# Fitting a minibinder to an FtsQ/DivIB domain

This site asks a binder to satisfy the backbone hydrogen bonds of a β-strand edge, cover a leucine-rich helical surface and accommodate the arginines beside it. The target is a cell division protein containing an FtsQ/DivIB C-terminal domain, from unclassified Desulfuromonadales, and the design is a 65-residue minibinder. All structures and binding effects here are computed, not measured.

Target sequence: MLDAGDRLDYPLISGIDRQLLLDQPEQARELLLGALGLLSELAQRRVFGLDQVSELRVTPQEGITLYTYRGGVPVRFGQNGYRTKLDRLERIYRELQPRLAAIDYIDLNVVERVIVKLESHRNRGRG

Starting binder: MSKKKSKDIVLYIPDPDGDGFITSDEEEFKKYVKENVKDEKLQKEFLEIFKKLIKKGIPKVQLLN

Computed backbone of the complex, before any changes:
Amino acid sequence: MLDAGDRLDYPLISGIDRQLLLDQPEQARELLLGALGLLSELAQRRVFGLDQVSELRVTPQEGITLYTYRGGVPVRFGQNGYRTKLDRLERIYRELQPRLAAIDYIDLNVVERVIVKLESHRNRGRG
Amino acid sequence: MSKKKSKDIVLYIPDPDGDGFITSDEEEFKKYVKENVKDEKLQKEFLEIFKKLIKKGIPKVQLLN
Repeated sequence: MLDAGDRLDYPLISGIDRQLLLDQPEQARELLLGALGLLSELAQRRVFGLDQVSELRVTPQEGITLYTYRGGVPVRFGQNGYRTKLDRLERIYRELQPRLAAIDYIDLNVVERVIVKLESHRNRGRG
Repeated sequence: MSKKKSKDIVLYIPDPDGDGFITSDEEEFKKYVKENVKDEKLQKEFLEIFKKLIKKGIPKVQLLN
């Protein structure tokens, strides 16, 4: 079964629950501002832009995790530096895009590199 | 004319005690924030952030050129 969709879907924003809004609304505000910041960068990108994104999950502990539209691959952005992290991702994304189904995660929340974890690393064998 | 609705960005706020809240609509979000955030200043700030979020989802073809 393939995506049936019109391609006008834009990201789902998640990660903030009602409890956070009740207890720490200023922290929830900051998380939404972070999401706005990353979306602003994505809106300016052609290689890895808004059309590549299914979900932005924003939490106090992890910051932003982006899930790709194809393959549902988590991409860890952390709390800041979105422009630089997107620059690094875009340098290799054209090579990654056809192989997203084989990627377990991409971690951009590291200094000056991109970590790509392949799905078969934790494969439970061929059983 | 290609005027589209504001459903381009969807915000999901789960609620462990209920069904949760999903919206892409400014007025729905405003009502939800009014019910769940006590501080009126923060309510306004949340609304302003949401307004900007839905603009980012809409104007991907918005260029002055």

In the starting model, binder Val10 and Tyr12 pair with the backbone of target Pro11 and Ile13. The binder's first helix meets target Arg18 and Leu21, while its second lies along the target from Pro25 to Ser40. Each step makes a substitution in the baseline, meaning the best design so far, and is judged against it.

## 1. Pro59→Glu

Should the binder carry Pro59→Glu, its predicted affinity for the target will rise. Neither residue makes a lasting target contact from this spot in the second helix, but the neighbouring binder Lys60 now reaches target Leu50. Proline lacks a backbone amide hydrogen, so replacing it may let the helix form more regularly. The substitution enters the baseline.

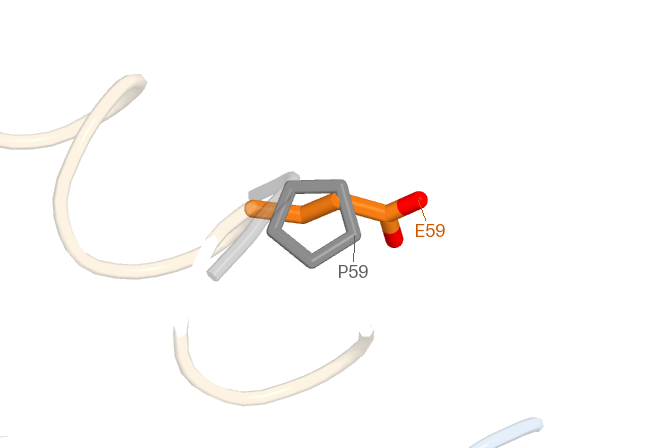
Pro59→Glu, with the old side chain in gray and the new in orange; target residues, blue in close-ups, are too distant to appear here. Throughout, dashed lines are the polar contacts of just the one model drawn; the text counts only contacts that most of the models share.

## 2. Lys60→Phe

The Lys60→Phe mutant is expected to bind about as well as the baseline. In the second helix, lysine rests against target Leu50, and phenylalanine keeps that contact while adding target Asp51. The wider footprint brings no clear benefit, so the baseline is unchanged.

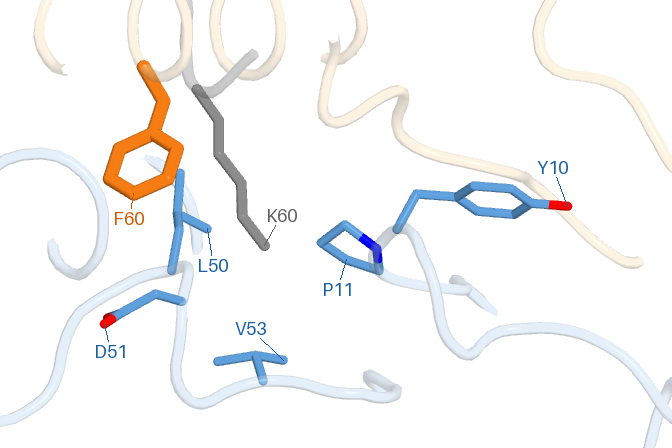
Lys60→Phe, with target Tyr10, Pro11, Leu50, Asp51 and Val53.

## 3. Leu11→Ala

The Leu11→Ala variant, set against the baseline, is modelled as a far weaker binder. Leu11 projects from the binder's strand onto target Ile13, and with alanine the complex cannot be placed reliably. A methyl group probably leaves a hydrophobic gap beside the paired backbones. Leucine stays.

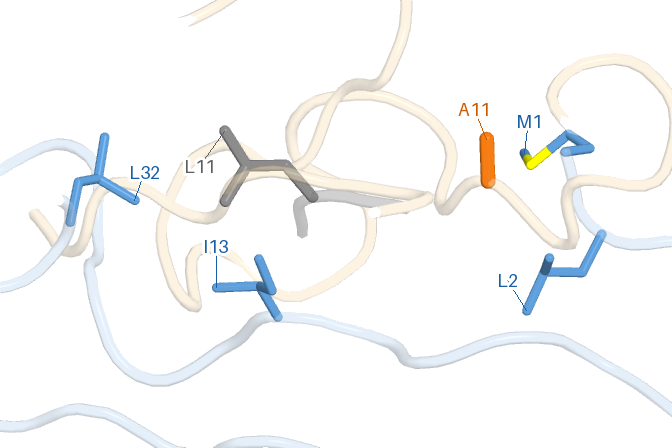
Leu11→Ala, overlaid on the earlier pose, with target Met1, Leu2, Ile13 and Leu32.

## 4. Phe46→Tyr

The computed affinity conferred by Phe46→Tyr trails that of the baseline by a wide margin. From the binder's second helix, Phe46 nestles among target Leu21, Pro25, Ala28, Arg29 and Leu32. The tyrosine variant has no dependable binding geometry, plausibly because its hydroxyl would crowd this largely nonpolar pocket or be buried without a partner. It is discarded.

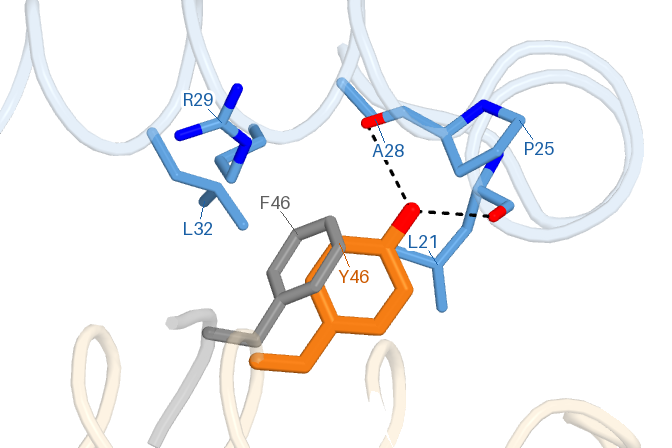
Phe46→Tyr among target Leu21, Pro25, Ala28, Arg29 and Leu32.

## 5. Leu53→Gln

Should the binder carry Leu53→Gln, its predicted affinity will fall sharply. This second-helix leucine touches target Ile13 and Leu36, bridging the target's strand and helix. With glutamine the binder's placement becomes uncertain, likely because an amide must shed water to sit between hydrocarbons that offer no hydrogen bonds. The baseline stands.

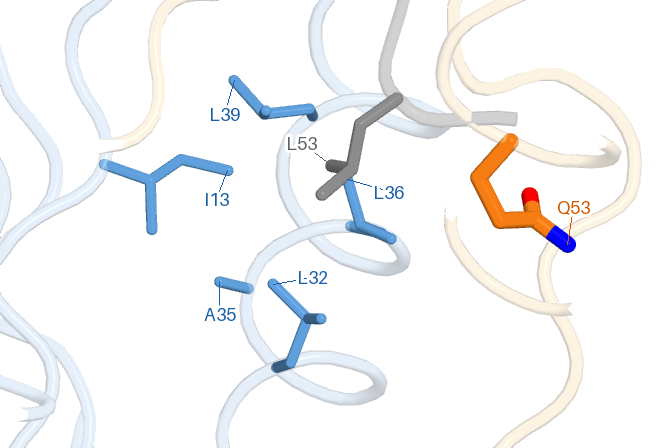
Leu53→Gln, with target Ile13, Leu32, Ala35, Leu36 and Leu39.

## 6. Phe29→Leu

The Phe29→Leu mutant is expected to bind far less avidly than the baseline. Phe29, in the binder's first helix, only grazes target Leu32, yet the variant yields no trustworthy complex. So faint a contact does not explain the loss; the ring may instead support the binder's own core. Phenylalanine is retained.

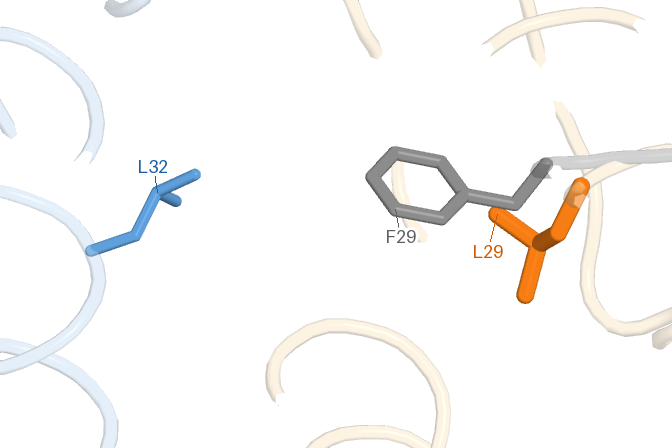
Phe29→Leu near target Leu32.

## 7. Tyr32→Glu

Set against the baseline, the Tyr32→Glu variant is predicted to be a much weaker binder. The tyrosine extends from the first helix to cover target Leu21, whereas the glutamate variant finds no well-defined position. A short, charged side chain is presumably a poor cover for leucine. The substitution is dropped.

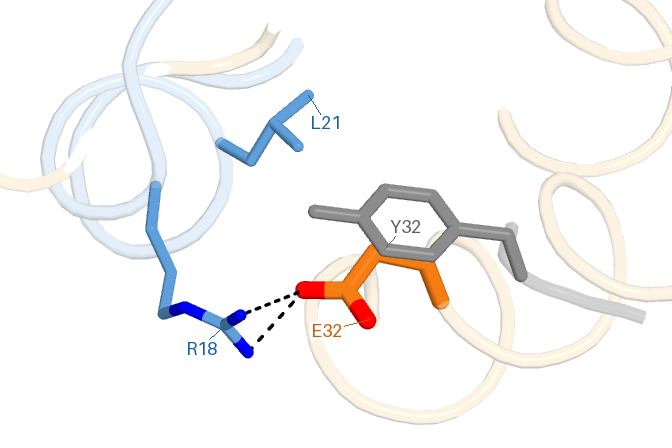
Tyr32→Glu beside target Arg18 and Leu21.

## 8. Lys52→Ile

The modelled affinity with Lys52→Ile falls far short of the baseline's. Lys52, in the binder's second helix, leans on target Leu36, and the isoleucine variant cannot be positioned with confidence. That contact alone does not account for the result. A β-branched residue may lack lysine's flexible reach or disturb the helix here. Lysine stays.

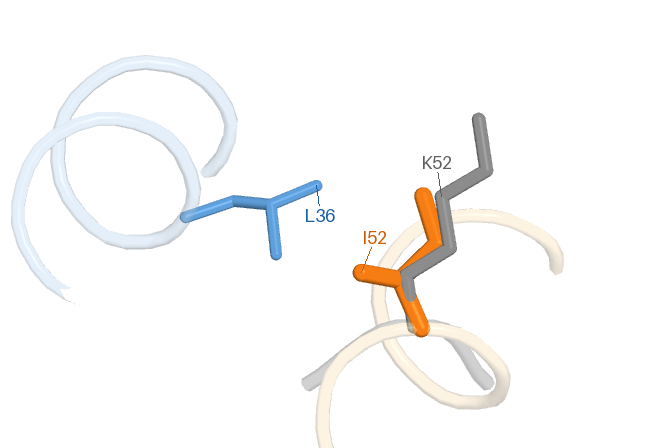
Lys52→Ile, overlaid on the earlier pose, with target Leu36.

## 9. Leu53→Ile

Should the binder carry Leu53→Ile, its predicted affinity will rise greatly. Isoleucine preserves the contacts with target Ile13 and Leu36 and adds target Leu39, while binder Lys56, a helical turn along, also comes against Leu36. Moving the branch point seems to improve the fit while keeping the nonpolar character that glutamine removes. This becomes the baseline, together with Pro59→Glu.

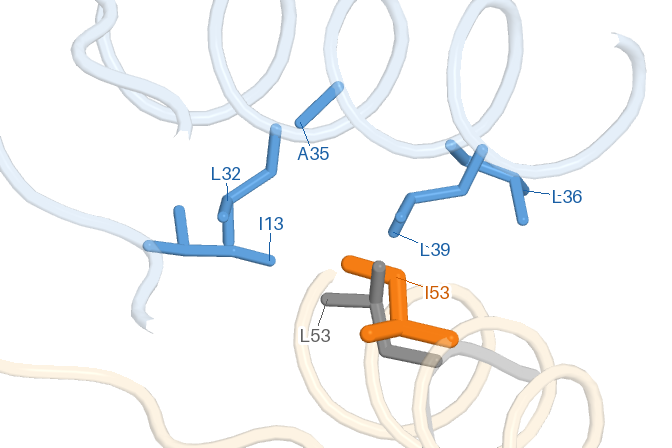
Leu53→Ile, with target Ile13, Leu32, Ala35, Leu36 and Leu39.

## 10. Lys60→Phe

The Lys60→Phe mutant is expected to bind more avidly than the current baseline. Here lysine touches target Leu50 and hydrogen-bonds to the backbone of target Arg45. Phenylalanine trades that bond for a broader seat on target Ala43, Gly49, Leu50 and Asp51. Binder Lys56 gains target Leu39 and Ala43, and binder Val37 takes over from binder Ile13 against target Leu21.

Only Leu53→Ile separates this background from that of step 2, so the isoleucine may seat the helix where the ring can be useful. Lys60→Phe is carried forward.

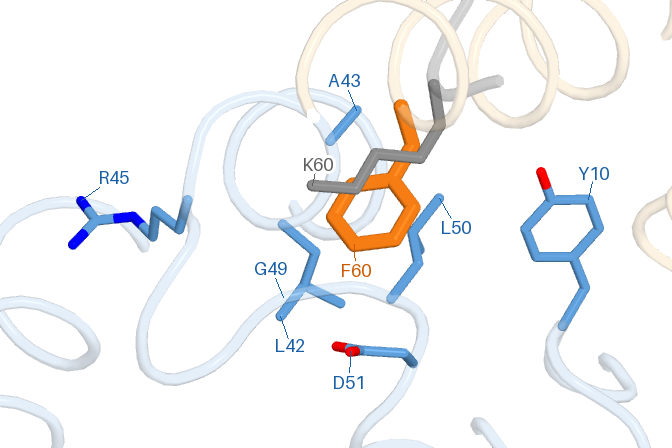
Lys60→Phe, with target residues including Ala43, Arg45, Gly49, Leu50 and Asp51.

## 11. Glu45→Trp

The Glu45→Trp variant, set against the baseline, is computed to be a far weaker binder. Glu45, in the binder's second helix, lies along target Arg29 and forms a salt bridge with it. Tryptophan leaves the binding mode unresolved, and either the lost charge or the added bulk could be responsible. Glutamate is kept.

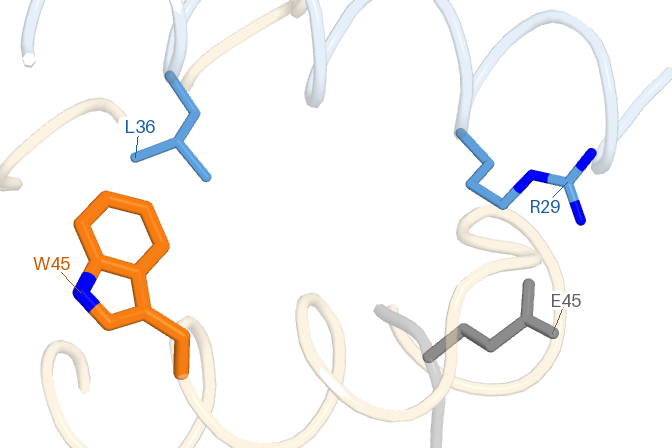
Glu45→Trp, overlaid on the earlier pose, with target Arg29 and Leu36.

## 12. Lys7→His

The predicted affinity conferred by Lys7→His roughly equals that of the baseline. In the binder's N-terminal loop, lysine brushes target Tyr10, and histidine skims target Asp9, Tyr10 and Asp51. Such glancing encounters appear to contribute little, and the substitution is not adopted.

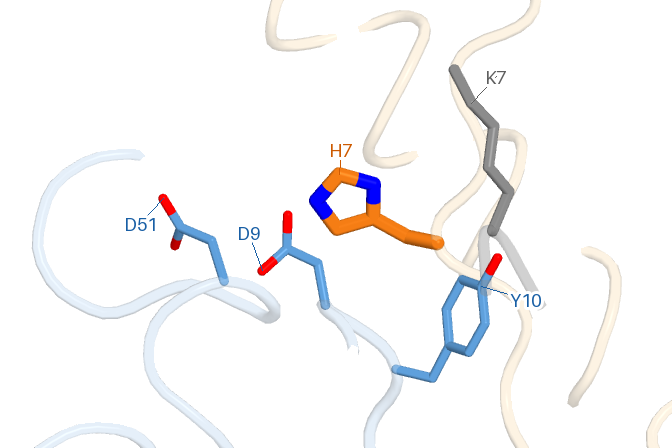
Lys7→His near target Asp9, Tyr10 and Asp51.

## 13. Asp8→Phe

Should the binder carry Asp8→Phe, its modelled affinity will fall. This loop aspartate hardly reaches target Tyr10, whereas phenylalanine settles against it. Elsewhere, binder Ile13, Asn36 and Ile49 gain packing with target Leu21, Arg18 and Arg29, respectively. However, binder Val37 loses target Leu21, and binder Lys56 loses target Leu36 and Leu39. The local gain may come at the cost of the overall fit. Aspartate stays.

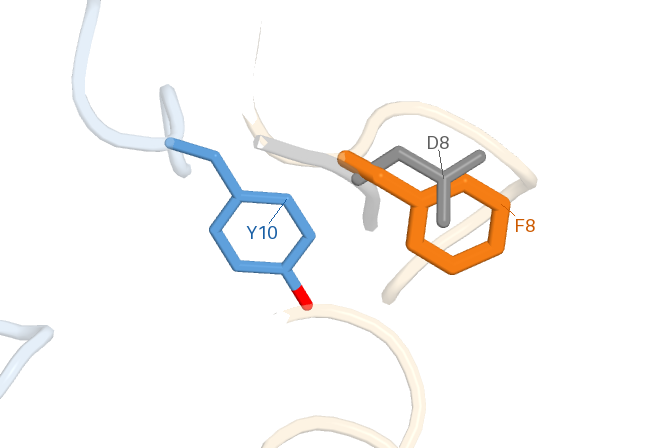
Asp8→Phe beside target Tyr10.

## 14. Lys4→His

The Lys4→His mutant is expected to bind much as the baseline does. Neither side chain holds on to the target from this part of the N-terminal loop, which is consistent with the lack of effect. The baseline is unchanged.

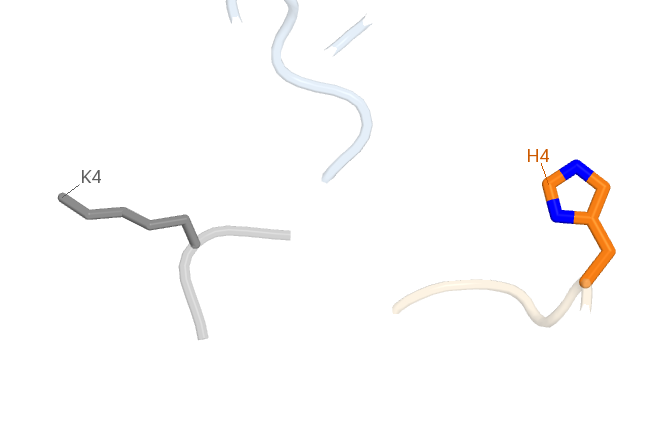
Lys4→His, with the old binder overlaid on the new pose and no target residue near enough to draw.

## 15. Phe46→Leu

Set against the baseline, the Phe46→Leu variant is predicted to be a roughly equivalent binder. Of the pocket residues around the ring, leucine keeps only target Arg29. Meanwhile binder Lys7 gains target Pro11 and Leu50, and binder Val37 gains target Pro25, which may compensate. A smaller nonpolar residue seems easier to accommodate than tyrosine, but phenylalanine remains in the baseline.

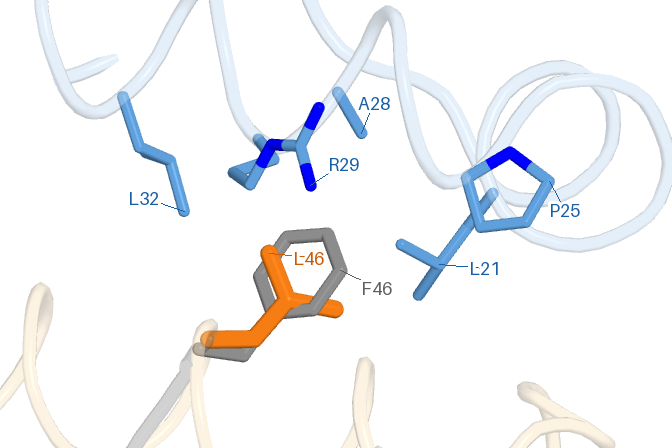
Phe46→Leu among target Leu21, Pro25, Ala28, Arg29 and Leu32.

## 16. Ile13→Thr

The computed affinity conferred by Ile13→Thr lags far behind the baseline's. The binder's Ile13 sits at the end of its strand, against target Asp17 and Arg18, and the threonine variant gives no reliable arrangement. Although those neighbours are charged, their carbon atoms offer a packing surface that the smaller, more polar threonine probably covers poorly. Isoleucine stays.

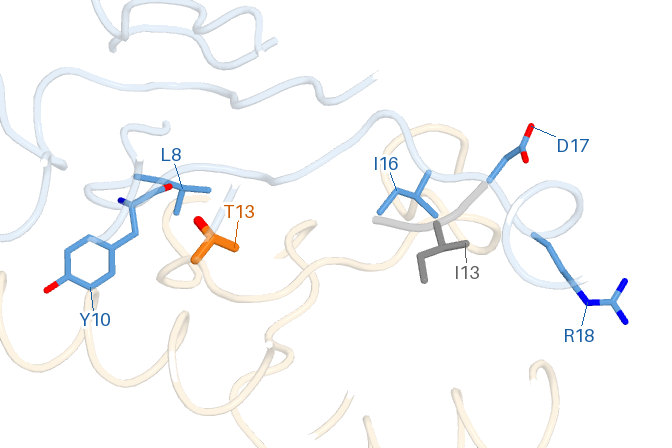
Binder Ile13→Thr, overlaid on the earlier pose, with target Leu8, Tyr10, Ile16, Asp17 and Arg18.

## 17. Phe46→Met

Should the binder carry Phe46→Met, its predicted affinity will hold about steady. Like phenylalanine, methionine reaches target Leu21, Pro25, Ala28, Arg29 and Leu32. Binder Ile13 regains target Leu21, while binder Ile53 loses target Leu32. A flexible nonpolar chain can apparently stand in for the ring, but with no advantage it is not taken up.

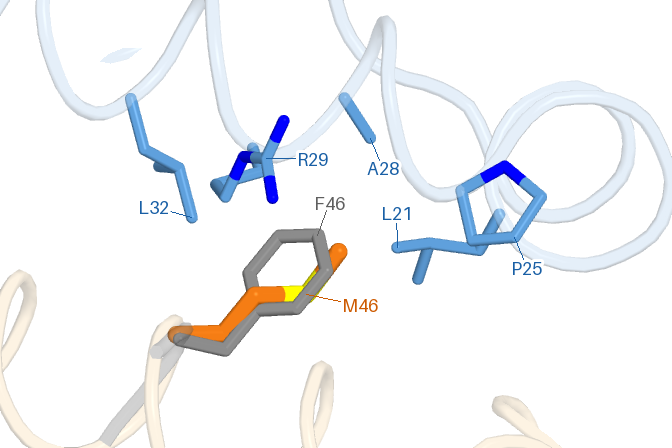
Phe46→Met among target Leu21, Pro25, Ala28, Arg29 and Leu32.

## 18. Ser6→Asn

The Ser6→Asn mutant is expected to bind about as avidly as the baseline. Serine, in the N-terminal loop, only flanks target Leu8, Asp9 and Tyr10. Asparagine adds a hydrogen bond from its backbone to target Asp9 and pairs backbone to backbone with target Tyr10. The cost of ordering a loose segment may cancel those gains. Serine is retained.

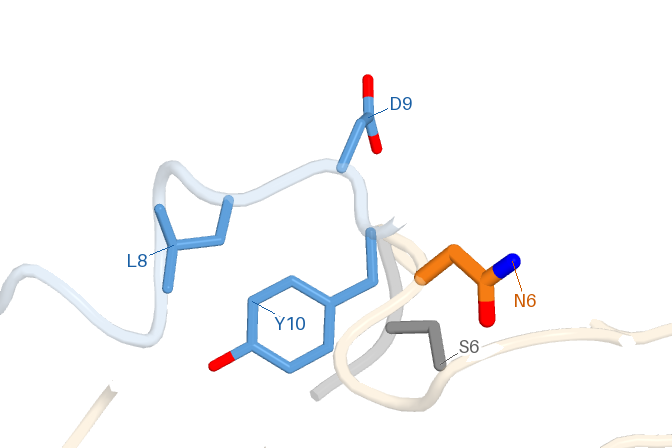
Ser6→Asn beside target Leu8, Asp9 and Tyr10.

## The resulting design

The best design overall is the baseline from step 10, Leu53→Ile/Pro59→Glu/Lys60→Phe. It is predicted to bind far better than the starting design, and its interface is modelled with confidence.

Final binder: MSKKKSKDIVLYIPDPDGDGFITSDEEEFKKYVKENVKDEKLQKEFLEIFKKIIKKGIEFVQLLN

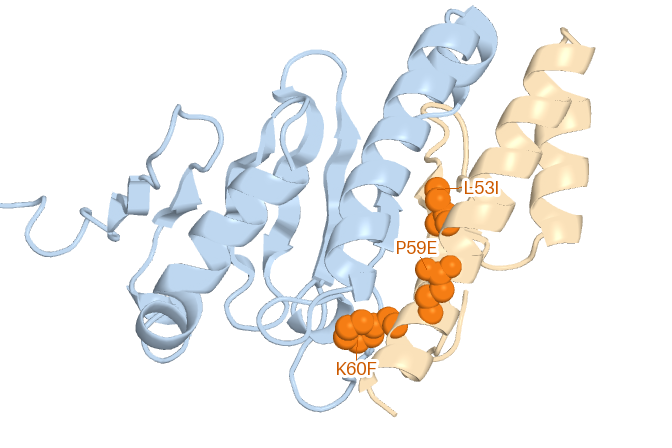
The final complex, with the target in pale blue, the binder in pale orange and the side chains of Leu53→Ile/Pro59→Glu/Lys60→Phe as orange spheres.

## What this target wants

The predictions favor a binder strand paired with the backbone of target Pro11 and Ile13, backed by substantial nonpolar side chains at binder positions 11 and 13. In the binder's first helix they favor keeping Tyr32 over target Leu21, along with Phe29, whose role may be structural.

Along the binder's second helix, position 46 suits a nonpolar residue: phenylalanine, methionine and leucine all serve, but tyrosine does not. Position 53 prefers isoleucine to leucine, and with isoleucine present, phenylalanine at 60 is favored against the patch around target Ala43 and Leu50. Glutamate is preferred to proline at 59. Binder Glu45, paired with target Arg29, and binder Lys52, lying on target Leu36, both fare much better than the hydrophobic replacements tried.

The models argue against shrinking the strand's hydrophobic side chains, putting polar groups against the target's leucines, or giving up the Arg29 salt bridge for bulk. Extra contacts from the binder's N-terminal loop bring no predicted benefit and can accompany a loss, so a new contact is best judged by its effect on the whole interface.